The target was bacterial deoxyribonuclease IV.

Target sequence: MSGKGSEVGGRFEELRQIIDRIELNDKIGVCLDTCHVHDAGYDIVNDLDGVLSEFDSVIGLDRLKAIHLNDSKNPFSSRKDRHEKIGQGSLGLDTFIRIINHPKLRKLPFFLETPNELEGYGEEIKLLREAYAV

Starting minibinder sequence: MLKILIKIDTKGKEIEMGRIDFKTEKEKKEFIDEAISKINSEIRKFLSSKSKKMRIILILKLGGNALVFELEKNQ

Modelled complex:
């Protein structure tokens, strides 16, 4: 299995090193992409709490400002980073339901960048809103 | 082909840095070093300017993770 070419920010440690080198970095926030994180080898499907613990330890959850919800066309840790429609890729619908309802994440803004036309986005938004616990 | 895009927006002006394709870890490191240097240079210019806020968006991969922040004076 070949990966894509070199990428930046695939590991939390790499993001932290960039942040640490920027002046006045106390205001720097991070936006994470579920497809990218999964394809980079963070097991959000089977160990979401462990991934969040690692993010908190390396970067700090207080820096997490938004999450892009995208499924993946590729297997775990493939580093190919191809977005798929919610529930139709390697992450699966249950993973997204756990993310949007997670006590540490549920108040964040969630954005879709799935391969959809407008109607498909509407269907995904409806599905996720219906699964969002009150 | 991977593209790294850095957008810097101060005084309503957007400054972009981007590079397509890194063949080696050395090339990637060199670009990141240059990007950080540019970001810090723009922060120093912002601090000595009359502008009240500055926004930096570092998009590390199209459709991937991003570092986003905004600096404000008087806040």
């Amino acid at each position: 299995m070949s990966g894509k070419g070199s990428e930046v920010g695939g590991r939390f440690e790499e993001l932290r090193q960039i942040i640490d080198r920027i002046e006045l970095n106390d205001k720097i926030g991070v936006c994470l992409d579920t497809c990218h994180v999964h394809d980079a080898g963070y097991d959000i499907v089977n160990d979401l709490d462990g991934v969040l613990s690692e993010f908190d330890s390396v970067i700090g959850l207080d820096r997490l400002k938004a999450i892009h919800l995208n499924d993946s066309k590729n297997p775990f840790s493939s580093r190919k980073d191809r977005h798929e429609k919610i529930g139709q890729g390697s992450l699966g619908l249950d993973t997204f339901i756990r993310i949007i309802n997670h006590p540490k994440l549920r108040k964040l803004p969630f954005f879709l960048e799935t391969p959809n036309e407008l109607e498909g986005y509407g269907e995904e938004i409806k599905l996720l809103r219906e699964a969002y616990a009150v | 082909m991977l593209k790294i895009l850095i957008k810097i927006d101060t005084k309503g002006k957007e400054i972009e840095m981007g590079r397509i394709d890194f063949k080696t870890e050395k090339e990637k490191k060199e670009f990141i070093d240059e990007a950080i240097s540019k970001i810090n240079s723009e922060i120093r210019k912002f601090l000595s300017s009359k502008s009240k806020k500055m926004r930096i968006i570092l998009i590390l991969k199209l459709g991937g993770n991003a570092l986003v922040f905004e600096l404000e004076k008087n806040q």

Every structure and binding outcome described here came from computational prediction, and none was measured.

## Candidate 1

The binder mutation Asp33Asn was predicted to be harmless. This helix residue exchanged a salt bridge with target Arg21 for a hydrogen bond, suggesting that its charge was dispensable. The starting sequence remained the best design so far.

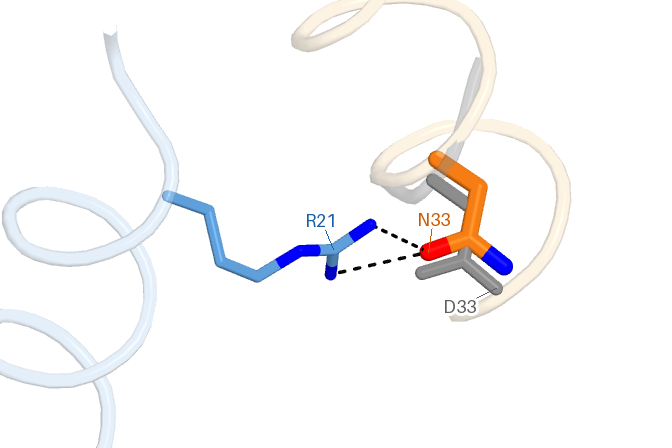
Asp33Asn beside target Arg21, with the old side chain gray, the new one orange and the target residue blue. Throughout, dashed lines are the polar contacts of just the one model drawn; a bond that most other predictions lack is treated as absent in the text.

## Candidate 2

With Ile32His + Ile43Asn + Leu60Gly, predicted binding was far weaker. Ile32 had touched target Val8 and Ile18, Ile43 target Leu24, and Leu60 target Val8 and Leu15. The binder could no longer be placed reliably, plausibly because so much hydrophobic contact went at once.

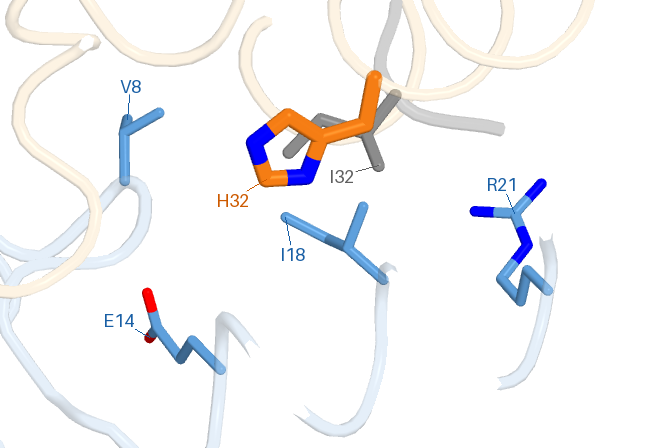
Ile32His with target Val8, Glu14, Ile18 and Arg21.

## Candidate 3

Lys28Gln + Leu47Met + Leu67Val was predicted to be tolerated, but was not kept. Gln28 retained only target Val8, losing contacts that included a salt bridge to Glu14, while Met47 still met target Leu24. Val67 reached only Leu15 in the target's hydrophobic patch. New backbone hydrogen bonds from binder Gly64 may have compensated.

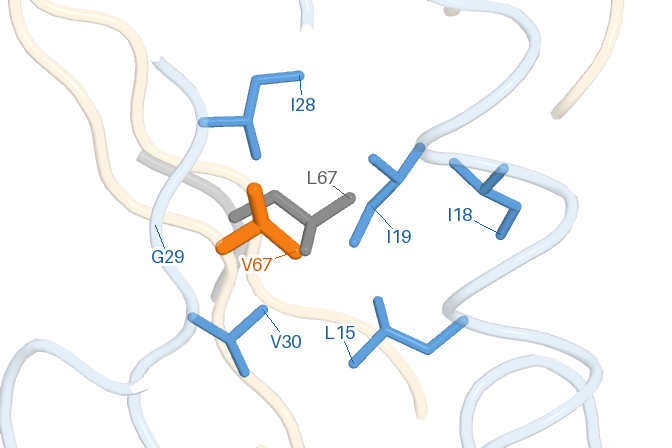
Leu67Val among target Leu15, Ile18, Ile19 and Ile28.

## Candidate 4

Arg44Lys left predicted binding essentially unchanged and was set aside. Lysine did not maintain the salt bridge from the helix to target Glu23, so that pairing probably contributed little.

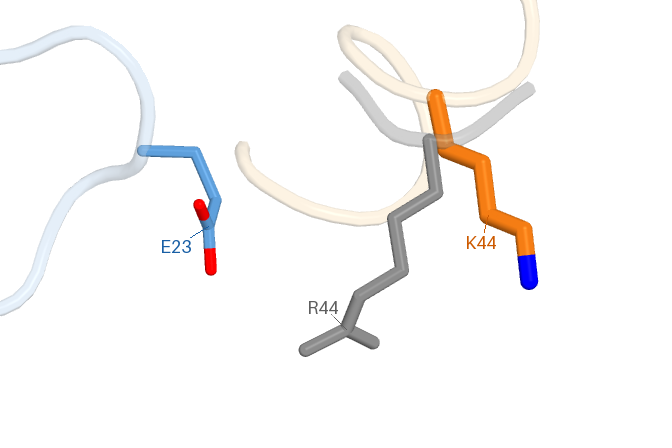
Arg44Lys near target Glu23.

## Candidate 5

Ile36Thr was predicted to be harmful. Isoleucine had extended from the helix against target Ile18 and Arg21. The smaller, more polar threonine probably covered that surface poorly, although the modelled complex was too uncertain to show this.

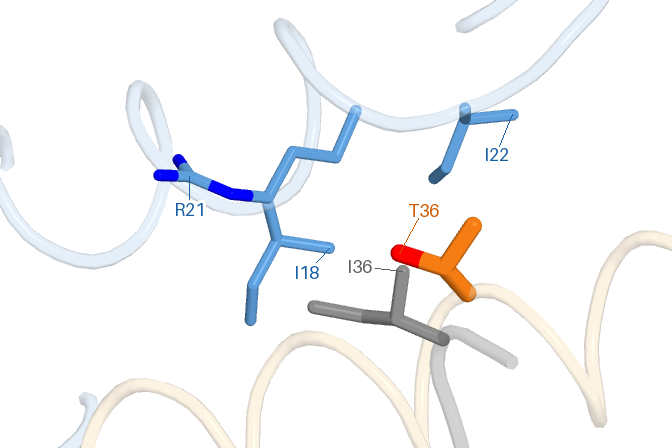
Ile36Thr with target Ile18, Arg21 and Ile22.

## Candidate 6

Asp33Asn + Ala66Glu was predicted to be helpful and became the best design so far. Asn33 again hydrogen-bonded to target Arg21. Since that mutation had been neutral alone, the gain pointed to Glu66 or to the pairing. Glu66 simply kept alanine's backbone hydrogen bond to target Cys31, so its contacts did not explain the benefit.

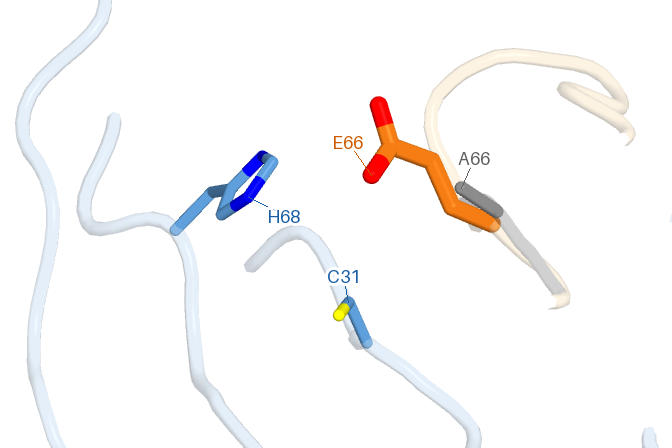
Ala66Glu beside target Cys31 and His68.

## Candidate 7

Lys28His + Ile43Lys was predicted to be severely damaging. Lys28 had bonded to the target's Glu7 backbone and Glu14 side chain, while Ile43 had rested against target Glu23 and Leu24. No dependable arrangement emerged. A charge beside that leucine may have been costly, but the two mutations were not separated.

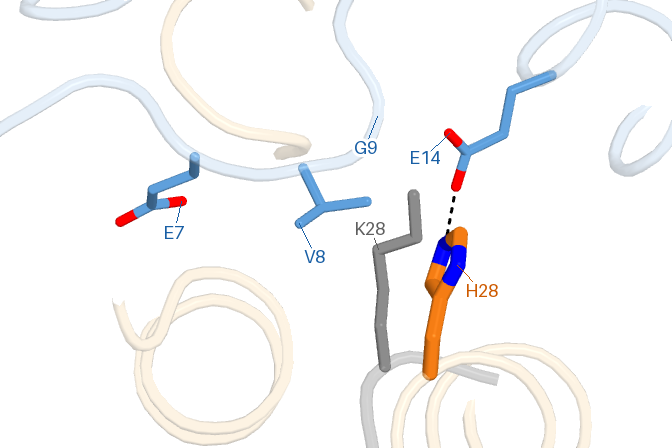
Lys28His with target Glu7, Val8, Gly9 and Glu14.

## Candidate 8

Predicted binding was stronger with Phe69Leu, which was carried forward. This strand residue gave up target Ile22 but kept Lys27 and Ile28, and binder Leu67 gained contact with target Val30. The smaller hydrophobic side chain may have let the strand settle more snugly.

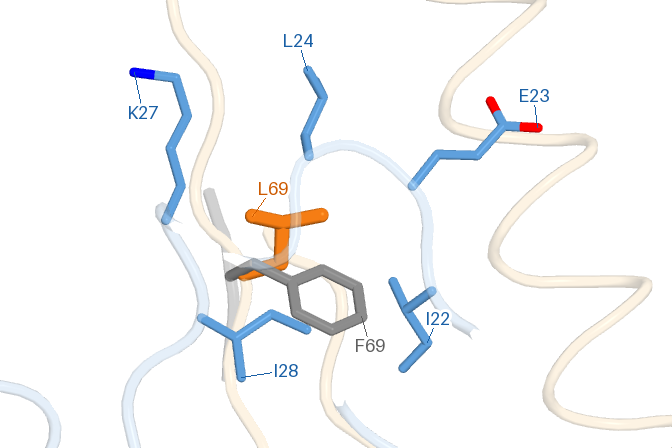
Phe69Leu among target Ile22, Leu24, Lys27 and Ile28.

## Candidate 9

Ile36Tyr + Gly63Val + Leu69Gln made predicted binding much weaker and left the binder's position unresolved. Gly63, in a loop, had only grazed the target. Tyrosine may have crowded target Ile18 and Arg21, and polar glutamine may have suited target Ile28 poorly, but no single cause could be assigned.

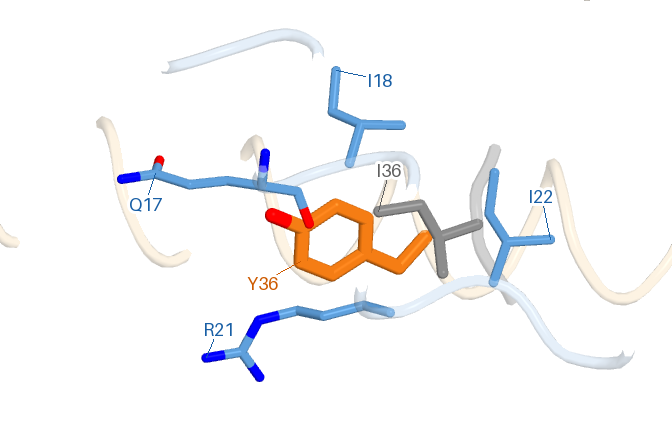
Ile36Tyr with target Gln17, Ile18, Arg21 and Ile22.

## Candidate 10

Phe22Val + Ser48Lys was predicted to be harmless and was not adopted. Valine lost most of phenylalanine's contact with target Val8, which therefore seemed expendable. Neither residue at helix position 48 engaged the target consistently.

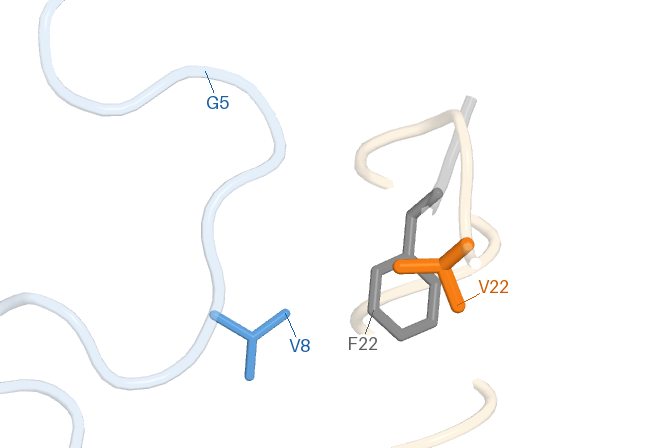
Phe22Val near target Gly5 and Val8.

## Candidate 11

Ile43Met + Leu67Phe was predicted to be very harmful. Ile43 had lain against target Glu23 and Leu24, and Leu67 among target Leu15, Ile18, Ile19, Ile28 and Val30. An aromatic ring may have overfilled that patch, though no trustworthy complex resulted and methionine could also have contributed.

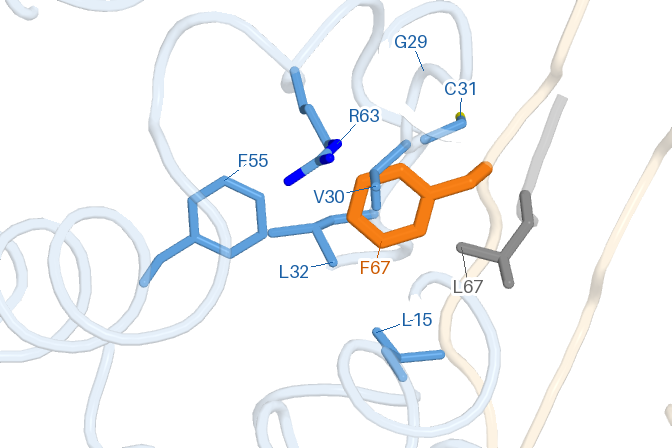
Leu67Phe laid onto the earlier design's pose, with target Leu15, Val30, Leu32 and Phe55.

## Candidate 12

With Ile43Trp alone, predicted binding was far weaker. Tryptophan still touched target Glu23 and Leu24 and added a hydrogen bond to the Glu23 backbone. However, the binder shifted: its Asn65 lost target Asp33 and His36, and its Leu67 lost target Val30. Accommodating bulk on the helix apparently disturbed the strand.

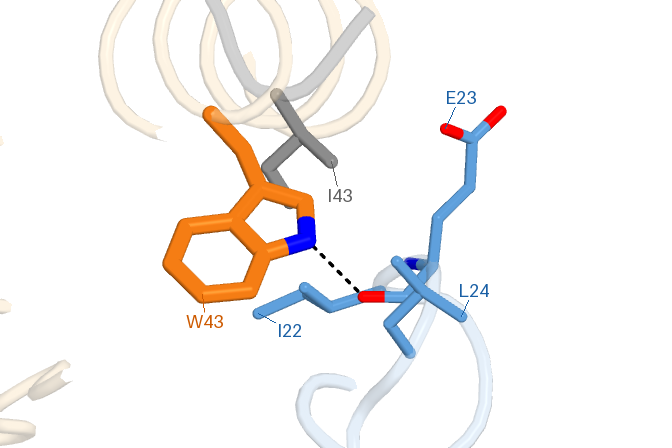
Ile43Trp beside target Ile22, Glu23 and Leu24.

## Candidate 13

Val68Glu was predicted to be tolerated, leaving the best design so far unchanged. The hydrogen bond to target Gly29 survived, as was reasonable for a bond between backbones that did not involve the side chain.

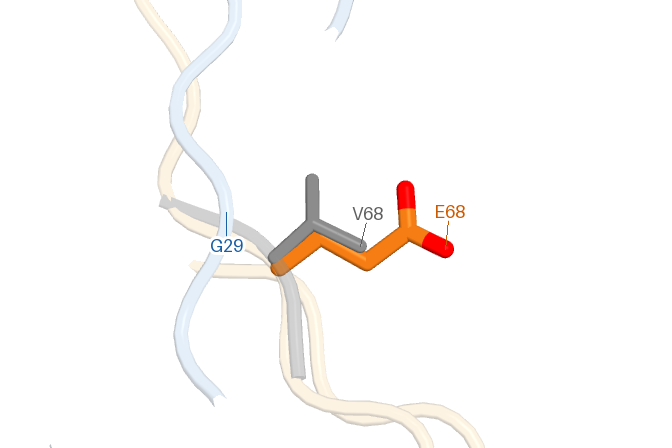
Val68Glu beside target Gly29.

## Candidate 14

Glu66Lys + Leu67Asp was predicted to be highly damaging. The binder docked differently, with position 66 losing its backbone bond to target Cys31 and position 67 leaving the hydrophobic patch. The cost of burying aspartate was a likely cause, although the neighbouring charge reversal may also have mattered.

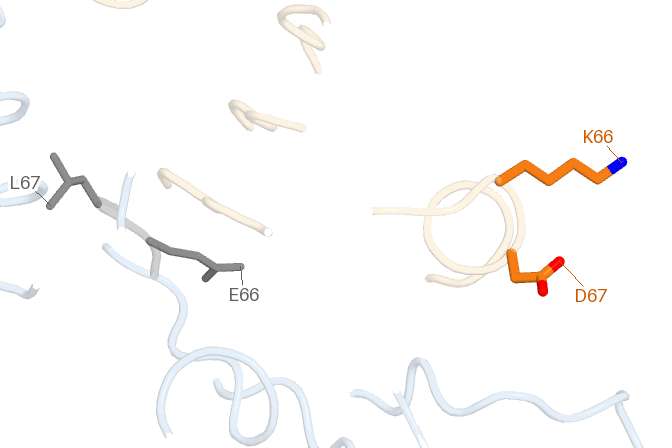
Glu66Lys + Leu67Asp, with the old binder laid onto the new pose and no target residue near enough to draw.

## Candidate 15

Lys3Leu + Met54Glu + Val68Glu was predicted to be advantageous, and all three mutations were kept. Unlike lysine, Leu3 settled against target Val8, as did binder Met1. Position 54 still made no lasting contact, and Glu68 preserved the backbone bond to target Gly29. With Val68Glu neutral alone, better coverage of target Val8 was a plausible but unisolated explanation.

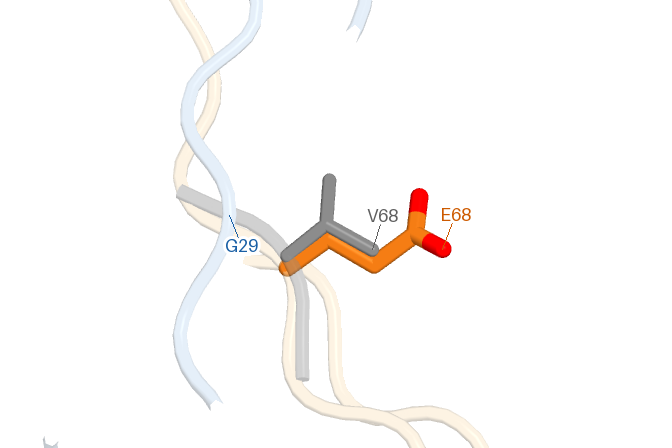
Val68Glu with target Gly29.

## Candidate 16

Ile32Leu made little difference to predicted binding and was not retained. Both side chains reached target Ile18, suggesting that this helix position accepted either hydrophobic shape.

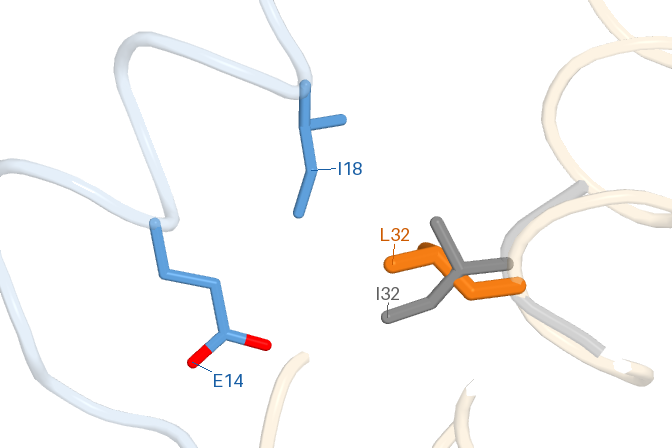
Ile32Leu near target Glu14 and Ile18.

## Candidate 17

Predicted binding was much weaker with Arg44Pro + Glu66Asp. Proline lost the salt bridge to target Glu23, whereas Asp66 kept the backbone bond to target Cys31. Binder Met1 and Leu3 also left target Val8. Because Arg44Lys had shed the same bridge harmlessly, helix distortion by proline seemed a likelier cause, though the shorter aspartate could not be excluded.

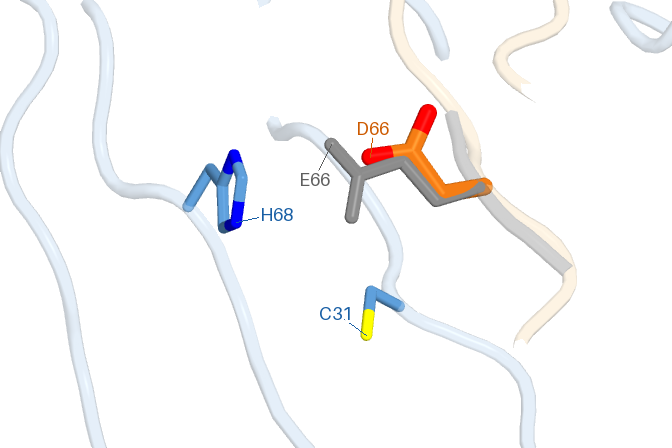
Glu66Asp beside target Cys31 and His68.

## Candidate 18

Lys11Ser + Phe22Val was predicted to be harmless but was not carried forward. Loop position 11 had no stable target contact before or after. Binder positions 3, 22, 28 and 62 all lost target Val8, a warning against giving contacts there too much weight.

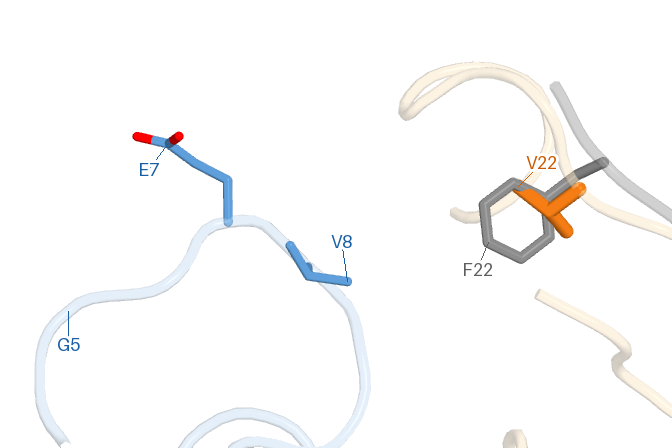
Phe22Val with target Gly5, Glu7 and Val8.

## Candidate 19

Asn40Ala + Asn65Leu was predicted to be strongly harmful. Asn40 had hydrogen-bonded to the target backbone at Arg21 and Glu23, and Asn65 had done so at Gly9 and Asp33. Neither new side chain could form such bonds, which probably explained why the binder shifted, bringing Leu65 onto target Leu15.

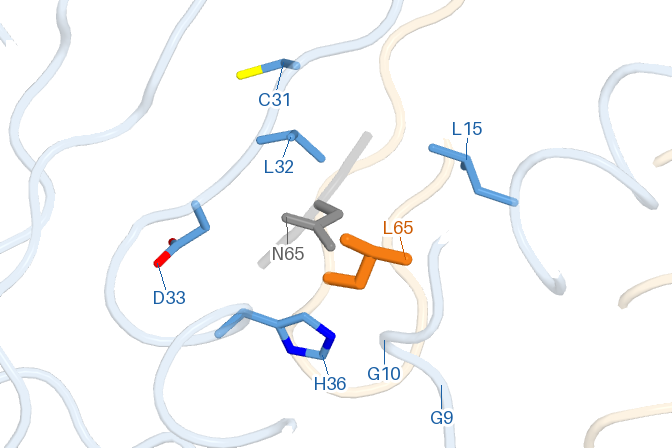
Asn65Leu with target Gly9, Leu15, Leu32, Asp33 and His36.

## The resulting design

Candidate 15 was the best overall. It carried Lys3Leu + Asp33Asn + Met54Glu + Ala66Glu + Val68Glu + Phe69Leu, and its predicted binding was far stronger than that of the starting design.

Final sequence: MLLILIKIDTKGKEIEMGRIDFKTEKEKKEFINEAISKINSEIRKFLSSKSKKERIILILKLGGNELELELEKNQ

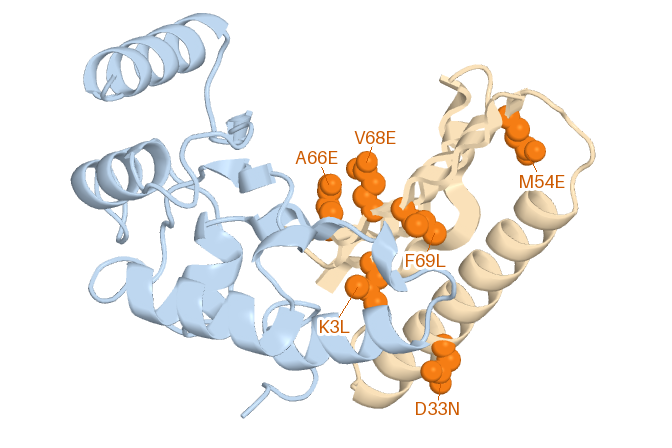
The final complex, with the target pale blue, the binder pale orange and side chains that differ from the start as orange spheres.

The predictions favored a binder that combined a backbone-paired strand with a closely fitting helix. On the strand, positions 66 and 68 bonded to target Cys31 and Gly29, and both accepted glutamate. Leucine suited position 67, in the patch around target Leu15, and position 69, against target Lys27 and Ile28. On the helix, medium-sized aliphatic residues at 32, 36 and 43 covered target Ile18, Ile22 and Leu24. Asparagines at binder positions 40 and 65 gripped the target backbone and appeared worth preserving, although they were only tested together.

The binder's salt bridges from positions 28, 33 and 44 seemed less important, as did individual contacts with target Val8. The predictions most clearly disfavored threonine at binder position 36 and tryptophan at 43. Combined mutations also argued against polar residues at 32, 43 and 69, a charge or aromatic ring at 67, and proline within the helix.